# Editing a nanobody against a PemK/MazF family toxin

The target is a bacterial PemK/MazF family toxin from a type II toxin-antitoxin system: MNKFKHGDIVLVRFPFTDLKSSKLRPALVISSRGEDLIVVGIFSRIPDEIKDTWVVISEEIQDFSKTGLKKTSITKTEKIATIRHTIVSRKLGKLPSNLLDQVNQALKRALELR

The starting binder is a 117-residue nanobody: QLQLVESGGGLVQAGGSMRLSCAASGFTLNLFSGWHRQAPGKQRELVAKIVTSKTYYDDSVKGRFTISRDNTKNTVYLQMNSLKVEDTAVYYCAAYYQSVLRSGQYWGQGTQVTVSS

A model of the two together, with the target as the first chain:
């Protein structure tokens, strides 16, 4: 039974852009649909320049410990995947609602929606 | 208006020191900010950045340059010591702004640093 919800941060073995990766990676649940989840990738490497489709999850925010992340990370909303909920290794935590609102807006920009 | 304004550049002799300042208006410097530089005929390169509370330096400046942020003045600084001729460049301040309405990287107009032998 799929128990994951919008805003959950989960660990998955899924290569969002690198088909050779076998590492567990955090991902943000955007939608839960039957047996499937729509997710976006979360990355800990911080590039020199940040895109307007990305949302920074700063370790200095009040509720950072609720995310289950270890350090400042970026959710890249163009790195979208549909996955079977059964490949989720475990739930790490939840994204605070104010950041989730920012993710929703960044996702609109990534998908070129109004 | 969202602005970054650099100051503190100029001419300095090799071995000398200089401090660059970058003041932000219209938003708070609390996420990513840093300094890049571009020498004539070269590509712009990262010099130093602050990511939340952690600092990062290009290897060519490590040990000589120090980046810092004063949140009460909404300003990021680059202290440059033991300057070399190869440090000659236009130095640009950059900062990341994030809100529900918009997010993105903002750049200052640049300040010239010239190191003479």
């Amino acid at each position: 039974m799929n128990k994951f919800k919008h805003g959950d941060i989960v660990l998955v073995r899924f290569p969002f852009t690198d088909l050779k990766s076998s590492k567990l990676r955090p991902a943000l649940v955007i939608s839960s649909r039957g047996e499937d989840l729509i997710v976006v990738g979360i990355f800990s490497r911080i590039p020199d320049e940040i895109k307007d489709t990305w949302v920074v999850i700063s370790e200095e925010i009040q509720d950072f410990s609720k995310t289950g992340l270890k350090k400042t990370s970026i959710t890249k909303t163009e790195k979208i995947a549909t996955i079977r909920h059964t490949i989720v290794s475990r739930k790490l935590g939840k994204l605070p609602s104010n950041l989730l609102d920012q993710v929703n807006q960044a996702l609109k920009r990534a998908l070129e929606l109004r | 208006q969202l602005q970054l304004v650099e100051s503190g550049g100029g001419l300095v002799q090799a071995g000398g020191s200089m401090r660059l300042s970058c003041a932000a208006s219209g938003f708070t410097l609390n996420l990513f900010s840093g300094w890049h530089r571009q020498a004539p005929g070269k590509q712009r390169e990262l010099v130093a950045k602050i990511v939340t509370s952690k600092t990062y330096y290009d290897d060519s400046v490590k040990g000589r340059f120090t980046i810092s942020r004063d949140n009460t003045k909404n300003t990021v600084y680059l202290q440059m010591n033991s300057l070399k001729v190869e440090d000659t460049a236009v130095y640009y301040c950059a900062a990341y702004y994030q809100s529900v309405l918009r997010s993105g990287q903002y750049w200052g107009q640049g300040t010239q640093v010239t190191v003479s032998s």

The target site combines loops (Ile46 to Asp52, Ser58 to Glu60, and Thr72), a strand (Trp54 to Val56) and the helical residues Leu99, Asp101, Gln102, Gln105 and Arg109. Numbering runs sequentially along each chain and follows no antibody scheme. Every structure here, like every rise, fall or standstill in binding, is a computational estimate rather than a measurement.

Each trial edits the best design so far, called the incumbent. The first incumbent is the starting nanobody, which cannot be placed reliably on the target.

## Threonine 52 to glutamate

What is your call on threonine 52 to glutamate in the binder's CDR2: keep, cut or indifferent?

Prediction: Indifferent; binding is about flat. The added negative charge leaves the nanobody's position as uncertain as before, and the incumbent stays.

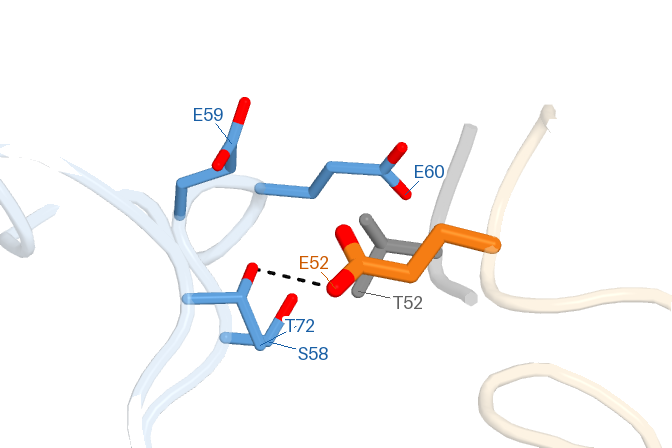
Threonine 52 to glutamate, with the old side chain gray, the new one orange, and target Ser58, Glu59, Glu60 and Thr72 blue. Dashes in these pictures mark polar contacts in a single prediction; only those that persist from model to model count as bonds in the text.

## Valine 100 to leucine

Can you tell how binding shifts, if at all, with valine 100 to leucine in CDR3?

Prediction: It hardly shifts. The longer leucine rests against target Asp101 and Gln105, but the valine has no dependable placement for comparison. The edit is set aside.

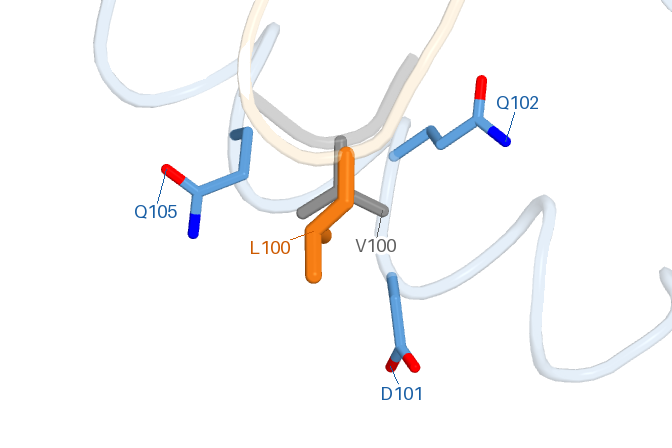
Valine 100 to leucine, with target Asp101, Gln102 and Gln105.

## Tyrosine 96 to phenylalanine, glutamine 98 to leucine

Suppose CDR3 receives tyrosine 96 to phenylalanine and glutamine 98 to leucine. What happens to binding?

Prediction: It probably weakens, so the pair is dropped. Both edits remove polar groups, but this trial neither separates their effects nor yields trustworthy contacts.

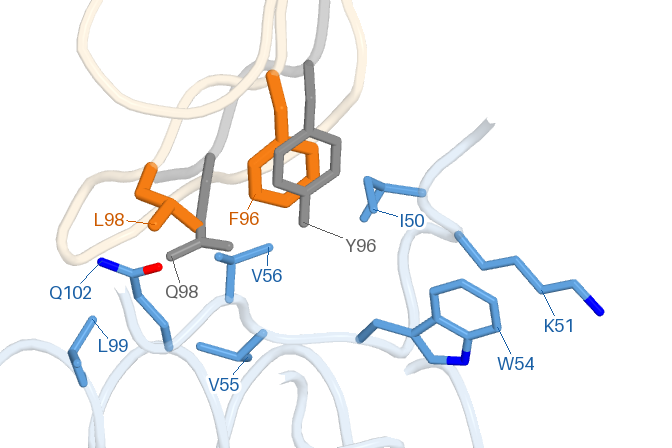
Tyrosine 96 to phenylalanine and glutamine 98 to leucine, near target Ile50, Val56 and Gln102.

## Arginine 102 to aspartate

Keep, cut or indifferent: how do you rate arginine 102 to aspartate in CDR3?

Prediction: Indifferent; binding stays level. Reversing the charge does not settle the nanobody onto the target, and the arginine remains.

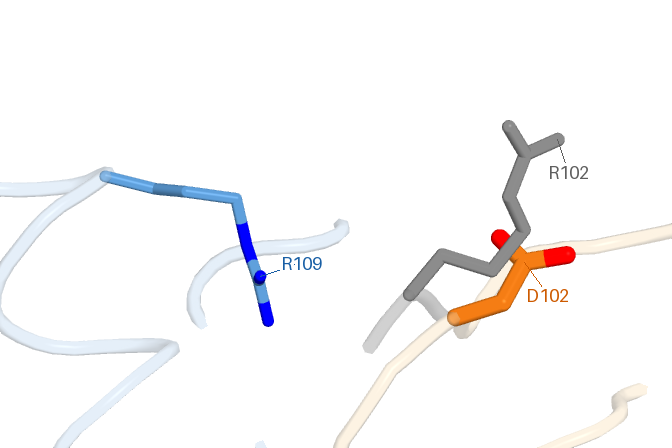
Arginine 102 to aspartate, with target Arg109.

## Glutamine 98 to methionine, serine 99 to tyrosine

How does binding move, if at all, with glutamine 98 to methionine and serine 99 to tyrosine?

Prediction: It moves downward. This stretch of CDR3 becomes bulkier and more hydrophobic, though no reliable contacts explain the loss. Neither edit is kept.

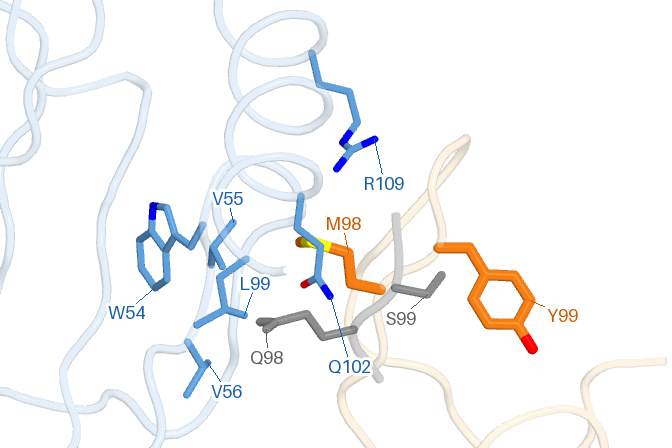
Glutamine 98 to methionine and serine 99 to tyrosine, near target Val56, Gln102 and Arg109.

## Serine 53 to arginine

If serine 53 to arginine enters CDR2, what becomes of binding?

Prediction: Probably little changes. Arginine can pair with acidic side chains, but the complex is too uncertain to show such a pairing. The serine stays.

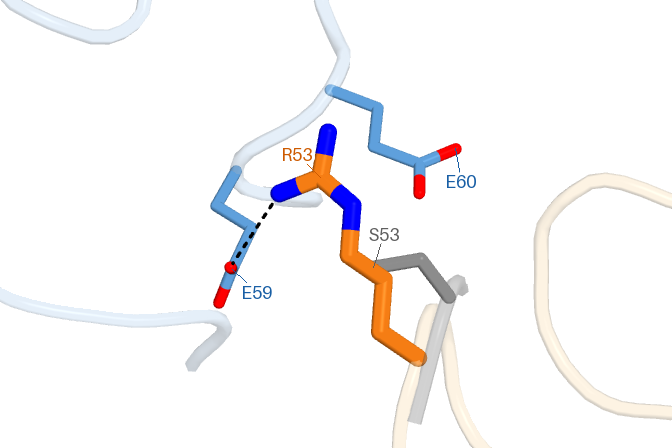
Serine 53 to arginine, with target Glu59 and Glu60.

## Valine 100 to asparagine

What is your verdict on valine 100 to asparagine: keep, cut or indifferent?

Prediction: Indifferent; binding is much the same. The polar amide only grazes target Asn98, Asp101, Gln102 and Gln105, perhaps too lightly to matter. The incumbent stands.

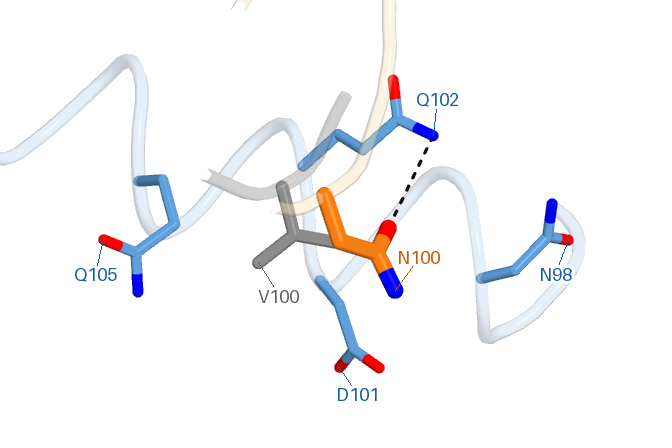
Valine 100 to asparagine, with target Asn98, Asp101, Gln102 and Gln105.

## Tyrosine 96 to leucine, glutamine 98 to serine

Does binding shift with tyrosine 96 to leucine and glutamine 98 to serine?

Prediction: It shifts downward, and both edits are discarded. The side chains shrink, with no credible structure to show the consequences. Every losing pair so far replaces binder Gln98, which suggests that it matters without proving so.

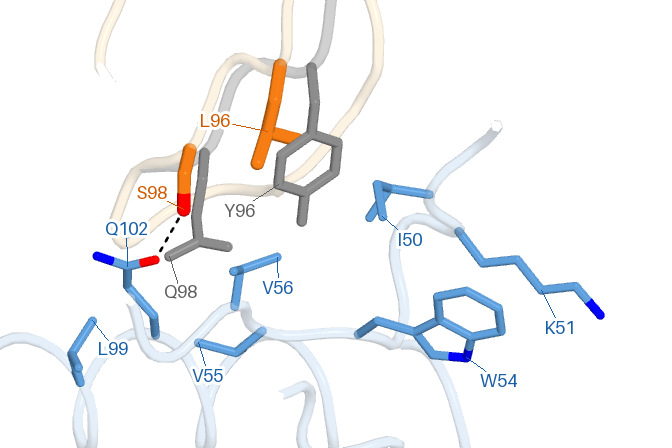
Tyrosine 96 to leucine and glutamine 98 to serine, near target Ile50, Val56 and Gln102.

## Serine 53 to lysine

Suppose the binder takes serine 53 to lysine. What happens to binding?

Prediction: Probably very little. Like arginine, this long, positive side chain leaves the binding geometry unresolved, and it is not adopted.

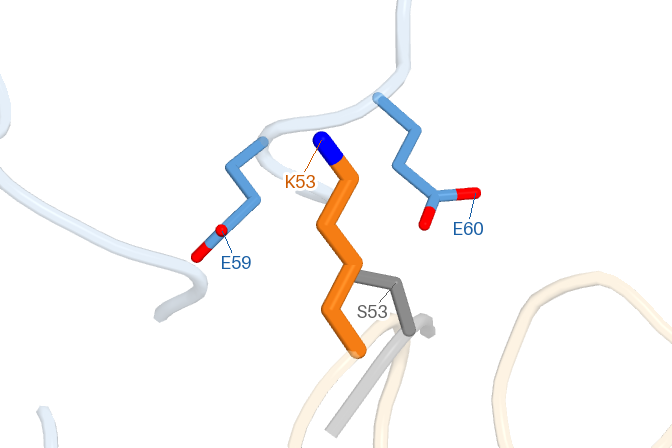
Serine 53 to lysine, with target Glu59 and Glu60.

## Tyrosine 96 to phenylalanine

Is tyrosine 96 to phenylalanine, on its own, a keep, a cut or indifferent?

Prediction: Keep; binding improves, giving a new incumbent. With the hydroxyl gone, the nanobody takes a definite position, its Phe96 against target Ile50 and Val56. A purely hydrophobic ring plausibly suits these aliphatic neighbors.

This same edit loses when paired with glutamine 98 to leucine, which points to the leucine as the cause of that earlier loss.

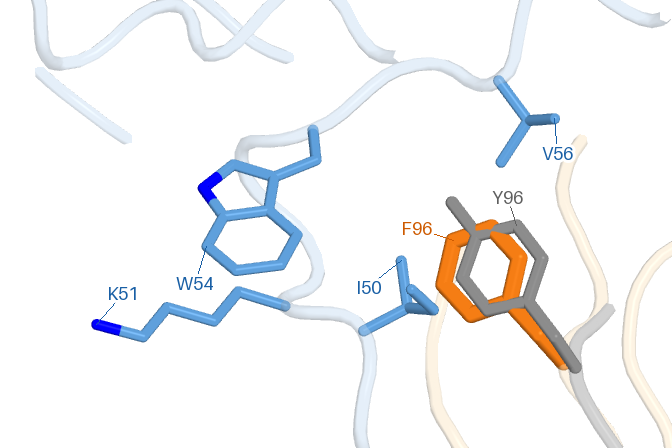
Tyrosine 96 to phenylalanine, with target Ile50, Lys51, Trp54 and Val56.

## Serine 99 to leucine, serine 103 to aspartate

Which way, if any, does binding go with serine 99 to leucine and serine 103 to aspartate?

Prediction: It goes sharply down. In the incumbent, binder Ser99 brushes target Gln102 and binder Ser103 lies against target Asp52. After the edits, the nanobody loses its defined placement. Repulsion between the two aspartates is one possible cause, and leucine's bulk is another. Both serines stay.

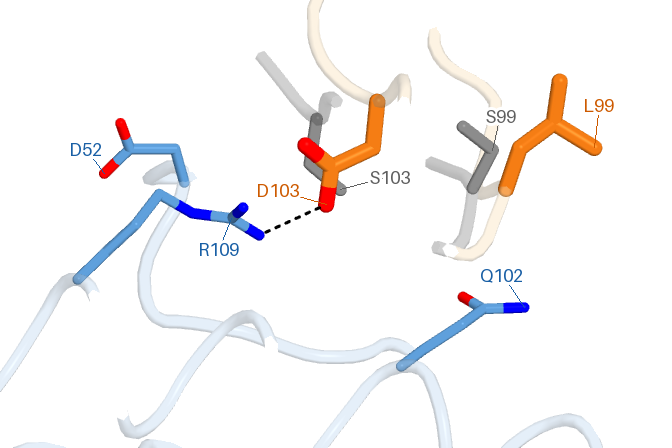
Serine 99 to leucine and serine 103 to aspartate, with target Asp52, Gln102 and Arg109.

## Valine 100 to leucine, glutamine 105 to methionine

Imagine valine 100 to leucine and glutamine 105 to methionine together in CDR3. What happens to binding?

Prediction: It likely improves greatly, and both edits join the incumbent. Binder Leu100 keeps the valine's contact with target Asp101 and adds target Gln102. Binder Gln105 only skims target Asp48, Glu49 and Ile50, whereas methionine settles against the latter two. Binder Phe32 also trades target Val56 for Asp48.

Methionine's flexible, nonpolar chain may cover target Ile50 better than an amide can, although this trial alone cannot divide the credit.

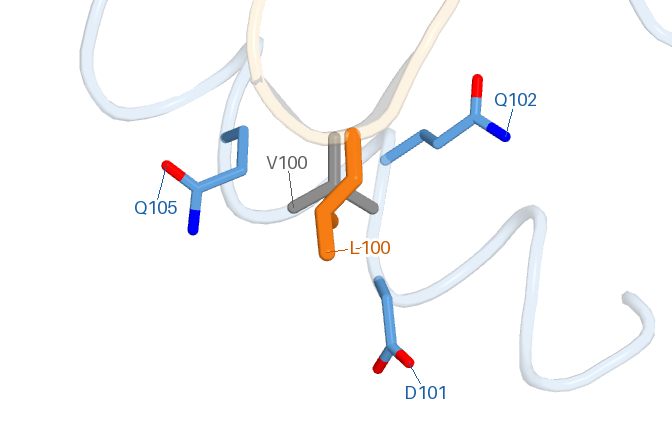
Valine 100 to leucine, with target Asp101, Gln102 and Gln105.

## Leucine 101 to serine

Your call on leucine 101 to serine in CDR3: keep, cut or indifferent?

Prediction: Indifferent; binding is roughly flat. Neither residue holds a lasting contact with the target, which may be why a small polar replacement is tolerated. The leucine stays.

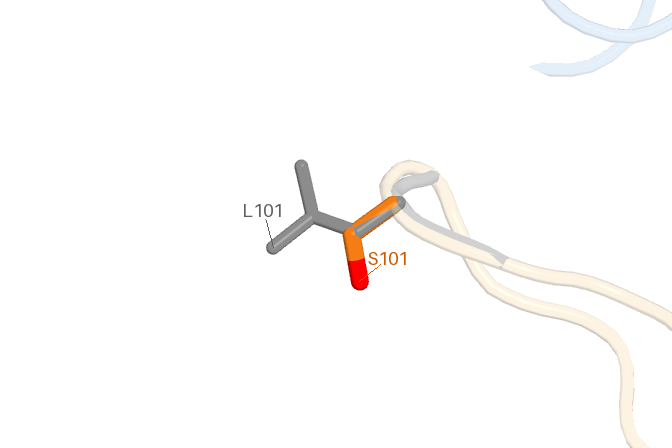
Leucine 101 to serine, with no target residue near enough to draw.

## Leucine 101 to isoleucine

How does binding shift, if at all, with leucine 101 to isoleucine?

Prediction: It barely moves. Bringing the branch closer to the backbone still produces no steady contact with the target, and the incumbent is unchanged.

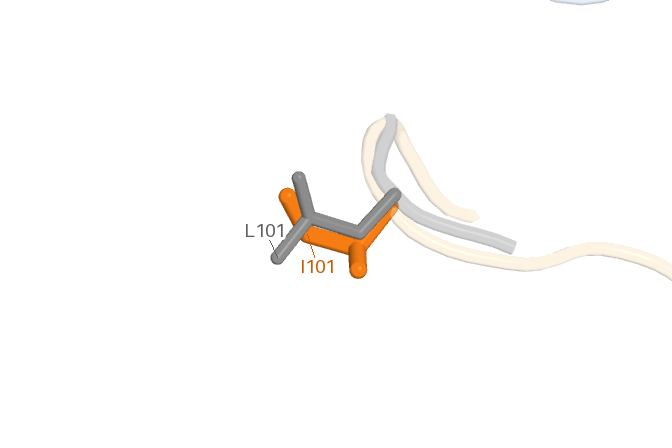
Leucine 101 to isoleucine, with no target residue in drawing range.

## Leucine 31 to phenylalanine

Suppose leucine 31 to phenylalanine goes into CDR1. What happens to binding?

Prediction: It probably weakens severely. The leucine lightly touches target Val56 and Ser58, while the ring presses more fully on Val56. Elsewhere, binder Thr52 exchanges target Ser58 and Thr72 for Glu59, and binder Phe96 loses target Lys51. The rigid ring seems to gain its own contact by disturbing others, and the edit is rejected.

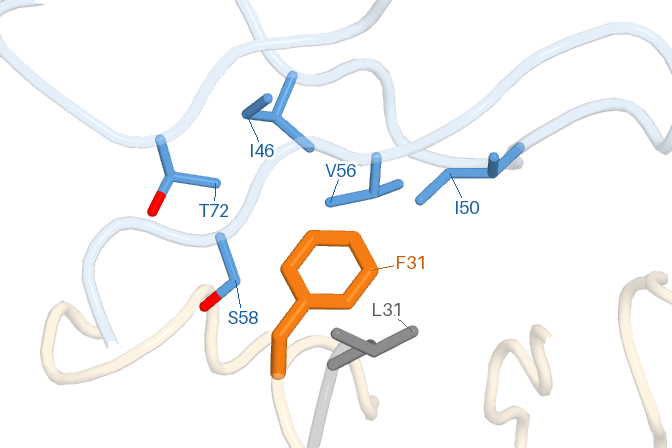
Leucine 31 to phenylalanine, near target Val56, Ser58 and Thr72.

## Tyrosine 97 to leucine

How do you judge tyrosine 97 to leucine in CDR3: keep, cut or indifferent?

Prediction: Keep; binding improves, and this becomes the incumbent. Neither side chain steadily touches the target, yet binder Leu31 now packs against target Val56, and binder Gln98 against target Gln102. The benefit is presumably indirect, with the smaller residue letting the loops seat more closely.

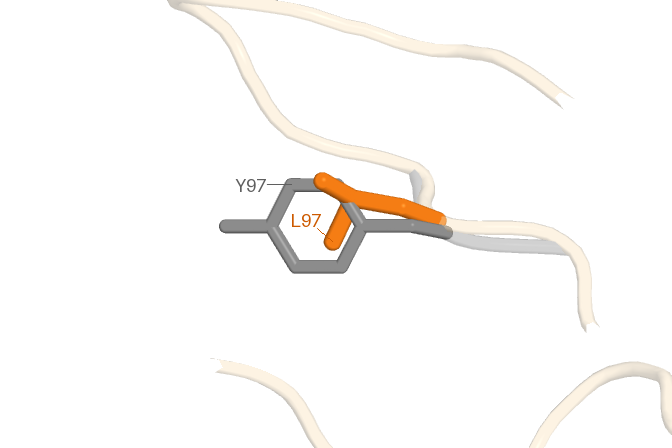
Tyrosine 97 to leucine, with no target residue close enough to show.

## Phenylalanine 96 to tyrosine

Can you say how binding responds to phenylalanine 96 to tyrosine in this incumbent?

Prediction: It shifts downward. The tyrosine retains contact with target Ile50 and Lys51 and forms hydrogen bonds to the backbone of target Lys51 and Trp54. However, it gives up target Val56, and binder Gln98 loses its packing against target Gln102. The new bonds apparently do not repay the lost packing and the cost of stripping water from a hydroxyl. Phenylalanine stays.

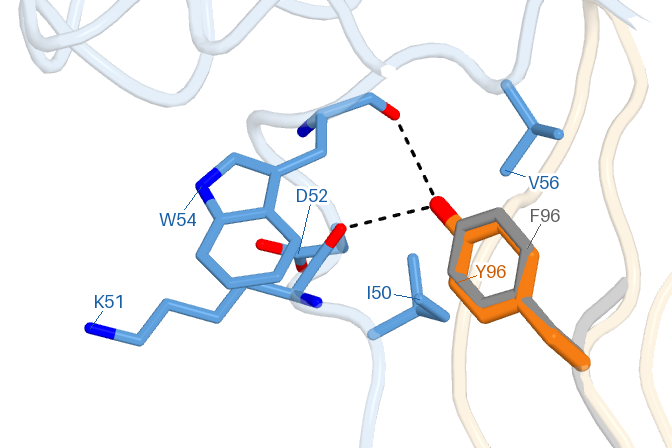
Phenylalanine 96 to tyrosine, near target Ile50, Lys51, Trp54 and Val56.

## Leucine 100 to valine

If the binder takes leucine 100 to valine, what happens to binding?

Prediction: Probably little changes, so the leucine remains. Valine keeps target Asp101 and swaps target Gln102 for Gln105, while binder Gln98 stops packing against target Gln102. Since valine and leucine again fare alike, binder Met105 probably supplies most of the earlier paired gain.

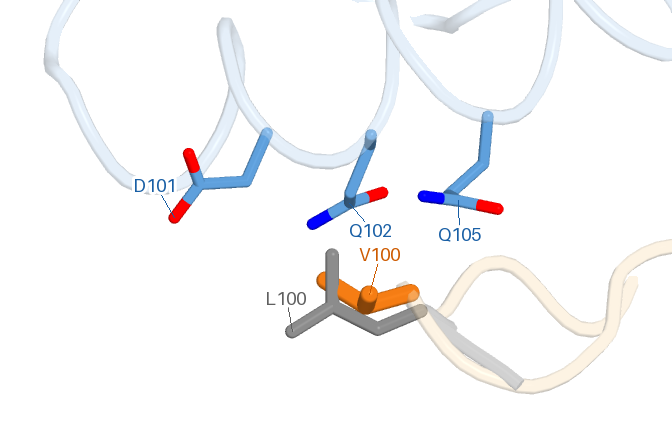
Leucine 100 to valine, with target Asp101, Gln102 and Gln105.

## Threonine 52 to leucine, serine 103 to glycine

Keep, cut or indifferent: what about threonine 52 to leucine with serine 103 to glycine?

Prediction: Cut; binding worsens greatly. Leucine keeps the threonine's contacts with target Ser58 and Glu60 and adds target Thr72. The serine grazes target Asp52 and Arg109, the glycine only Asp52. Although binder Leu100 gains target Gln105, binder Phe32 loses target Ile46, binder Phe96 loses target Lys51, and the backbone hydrogen bond from binder Ser53 to target Glu60 disappears. Leucine may displace CDR2, or glycine may loosen CDR3; neither is tested alone.

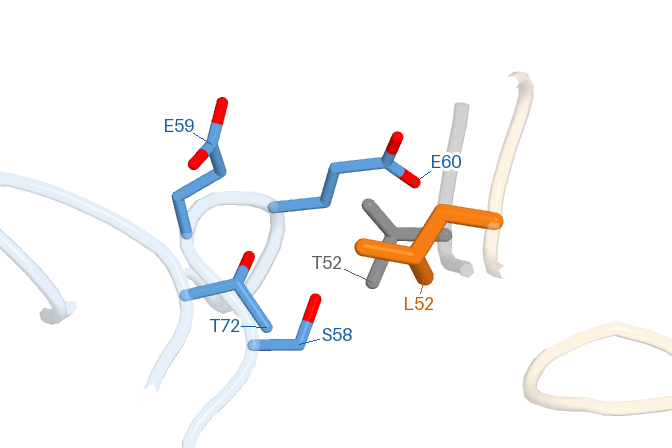
Threonine 52 to leucine, with target Ser58, Glu59, Glu60 and Thr72.

## What this target wants from a binder

The best design overall carries tyrosine 96 to phenylalanine, tyrosine 97 to leucine, valine 100 to leucine and glutamine 105 to methionine. Its interface is modelled with confidence, and it is predicted to bind far better than the starting nanobody.

Its sequence is: QLQLVESGGGLVQAGGSMRLSCAASGFTLNLFSGWHRQAPGKQRELVAKIVTSKTYYDDSVKGRFTISRDNTKNTVYLQMNSLKVEDTAVYYCAAFLQSLLRSGMYWGQGTQVTVSS

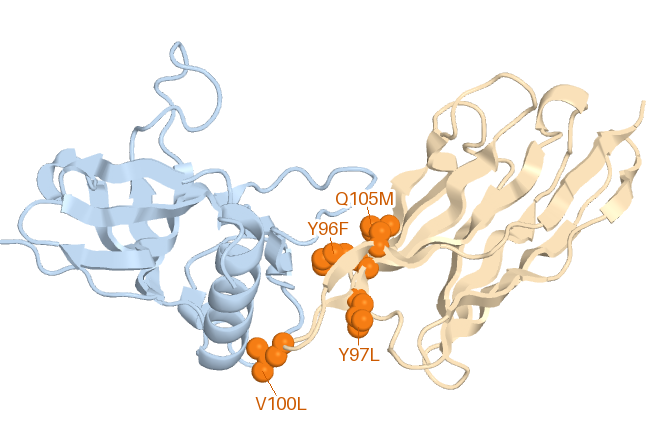
The final complex, with the target pale blue, the binder pale orange and the changed side chains as orange spheres.

The predictions favor hydrophobic cover for target Ile46, Ile50 and Val56, supplied by binder Leu31, Phe32, Val51, Phe96 and Met105. Phenylalanine is preferred to tyrosine at binder position 96, and leucine to tyrosine at 97, even though 97 makes no steady contact.

Polar contacts surround this patch in the model. Binder Gln98 hydrogen-bonds to target Gln102 and the backbone of target Val56, and binder Ser53 to target Glu60. Binder Lys49 and Lys54 form salt bridges with target Asp48 and Glu59 respectively, though no trial tests them. Binder position 100 accepts valine or leucine against the target helix, and 101 tolerates both replacements tried.

The predictions disfavor phenylalanine at binder position 31 and a ring hydroxyl at 96. They also favor leaving binder Gln98, Ser99 and Ser103 alone and avoiding leucine at 52, although that evidence comes from paired edits. Here, a new contact can come at the cost of several others, so judge each edit by its effect on the whole interface.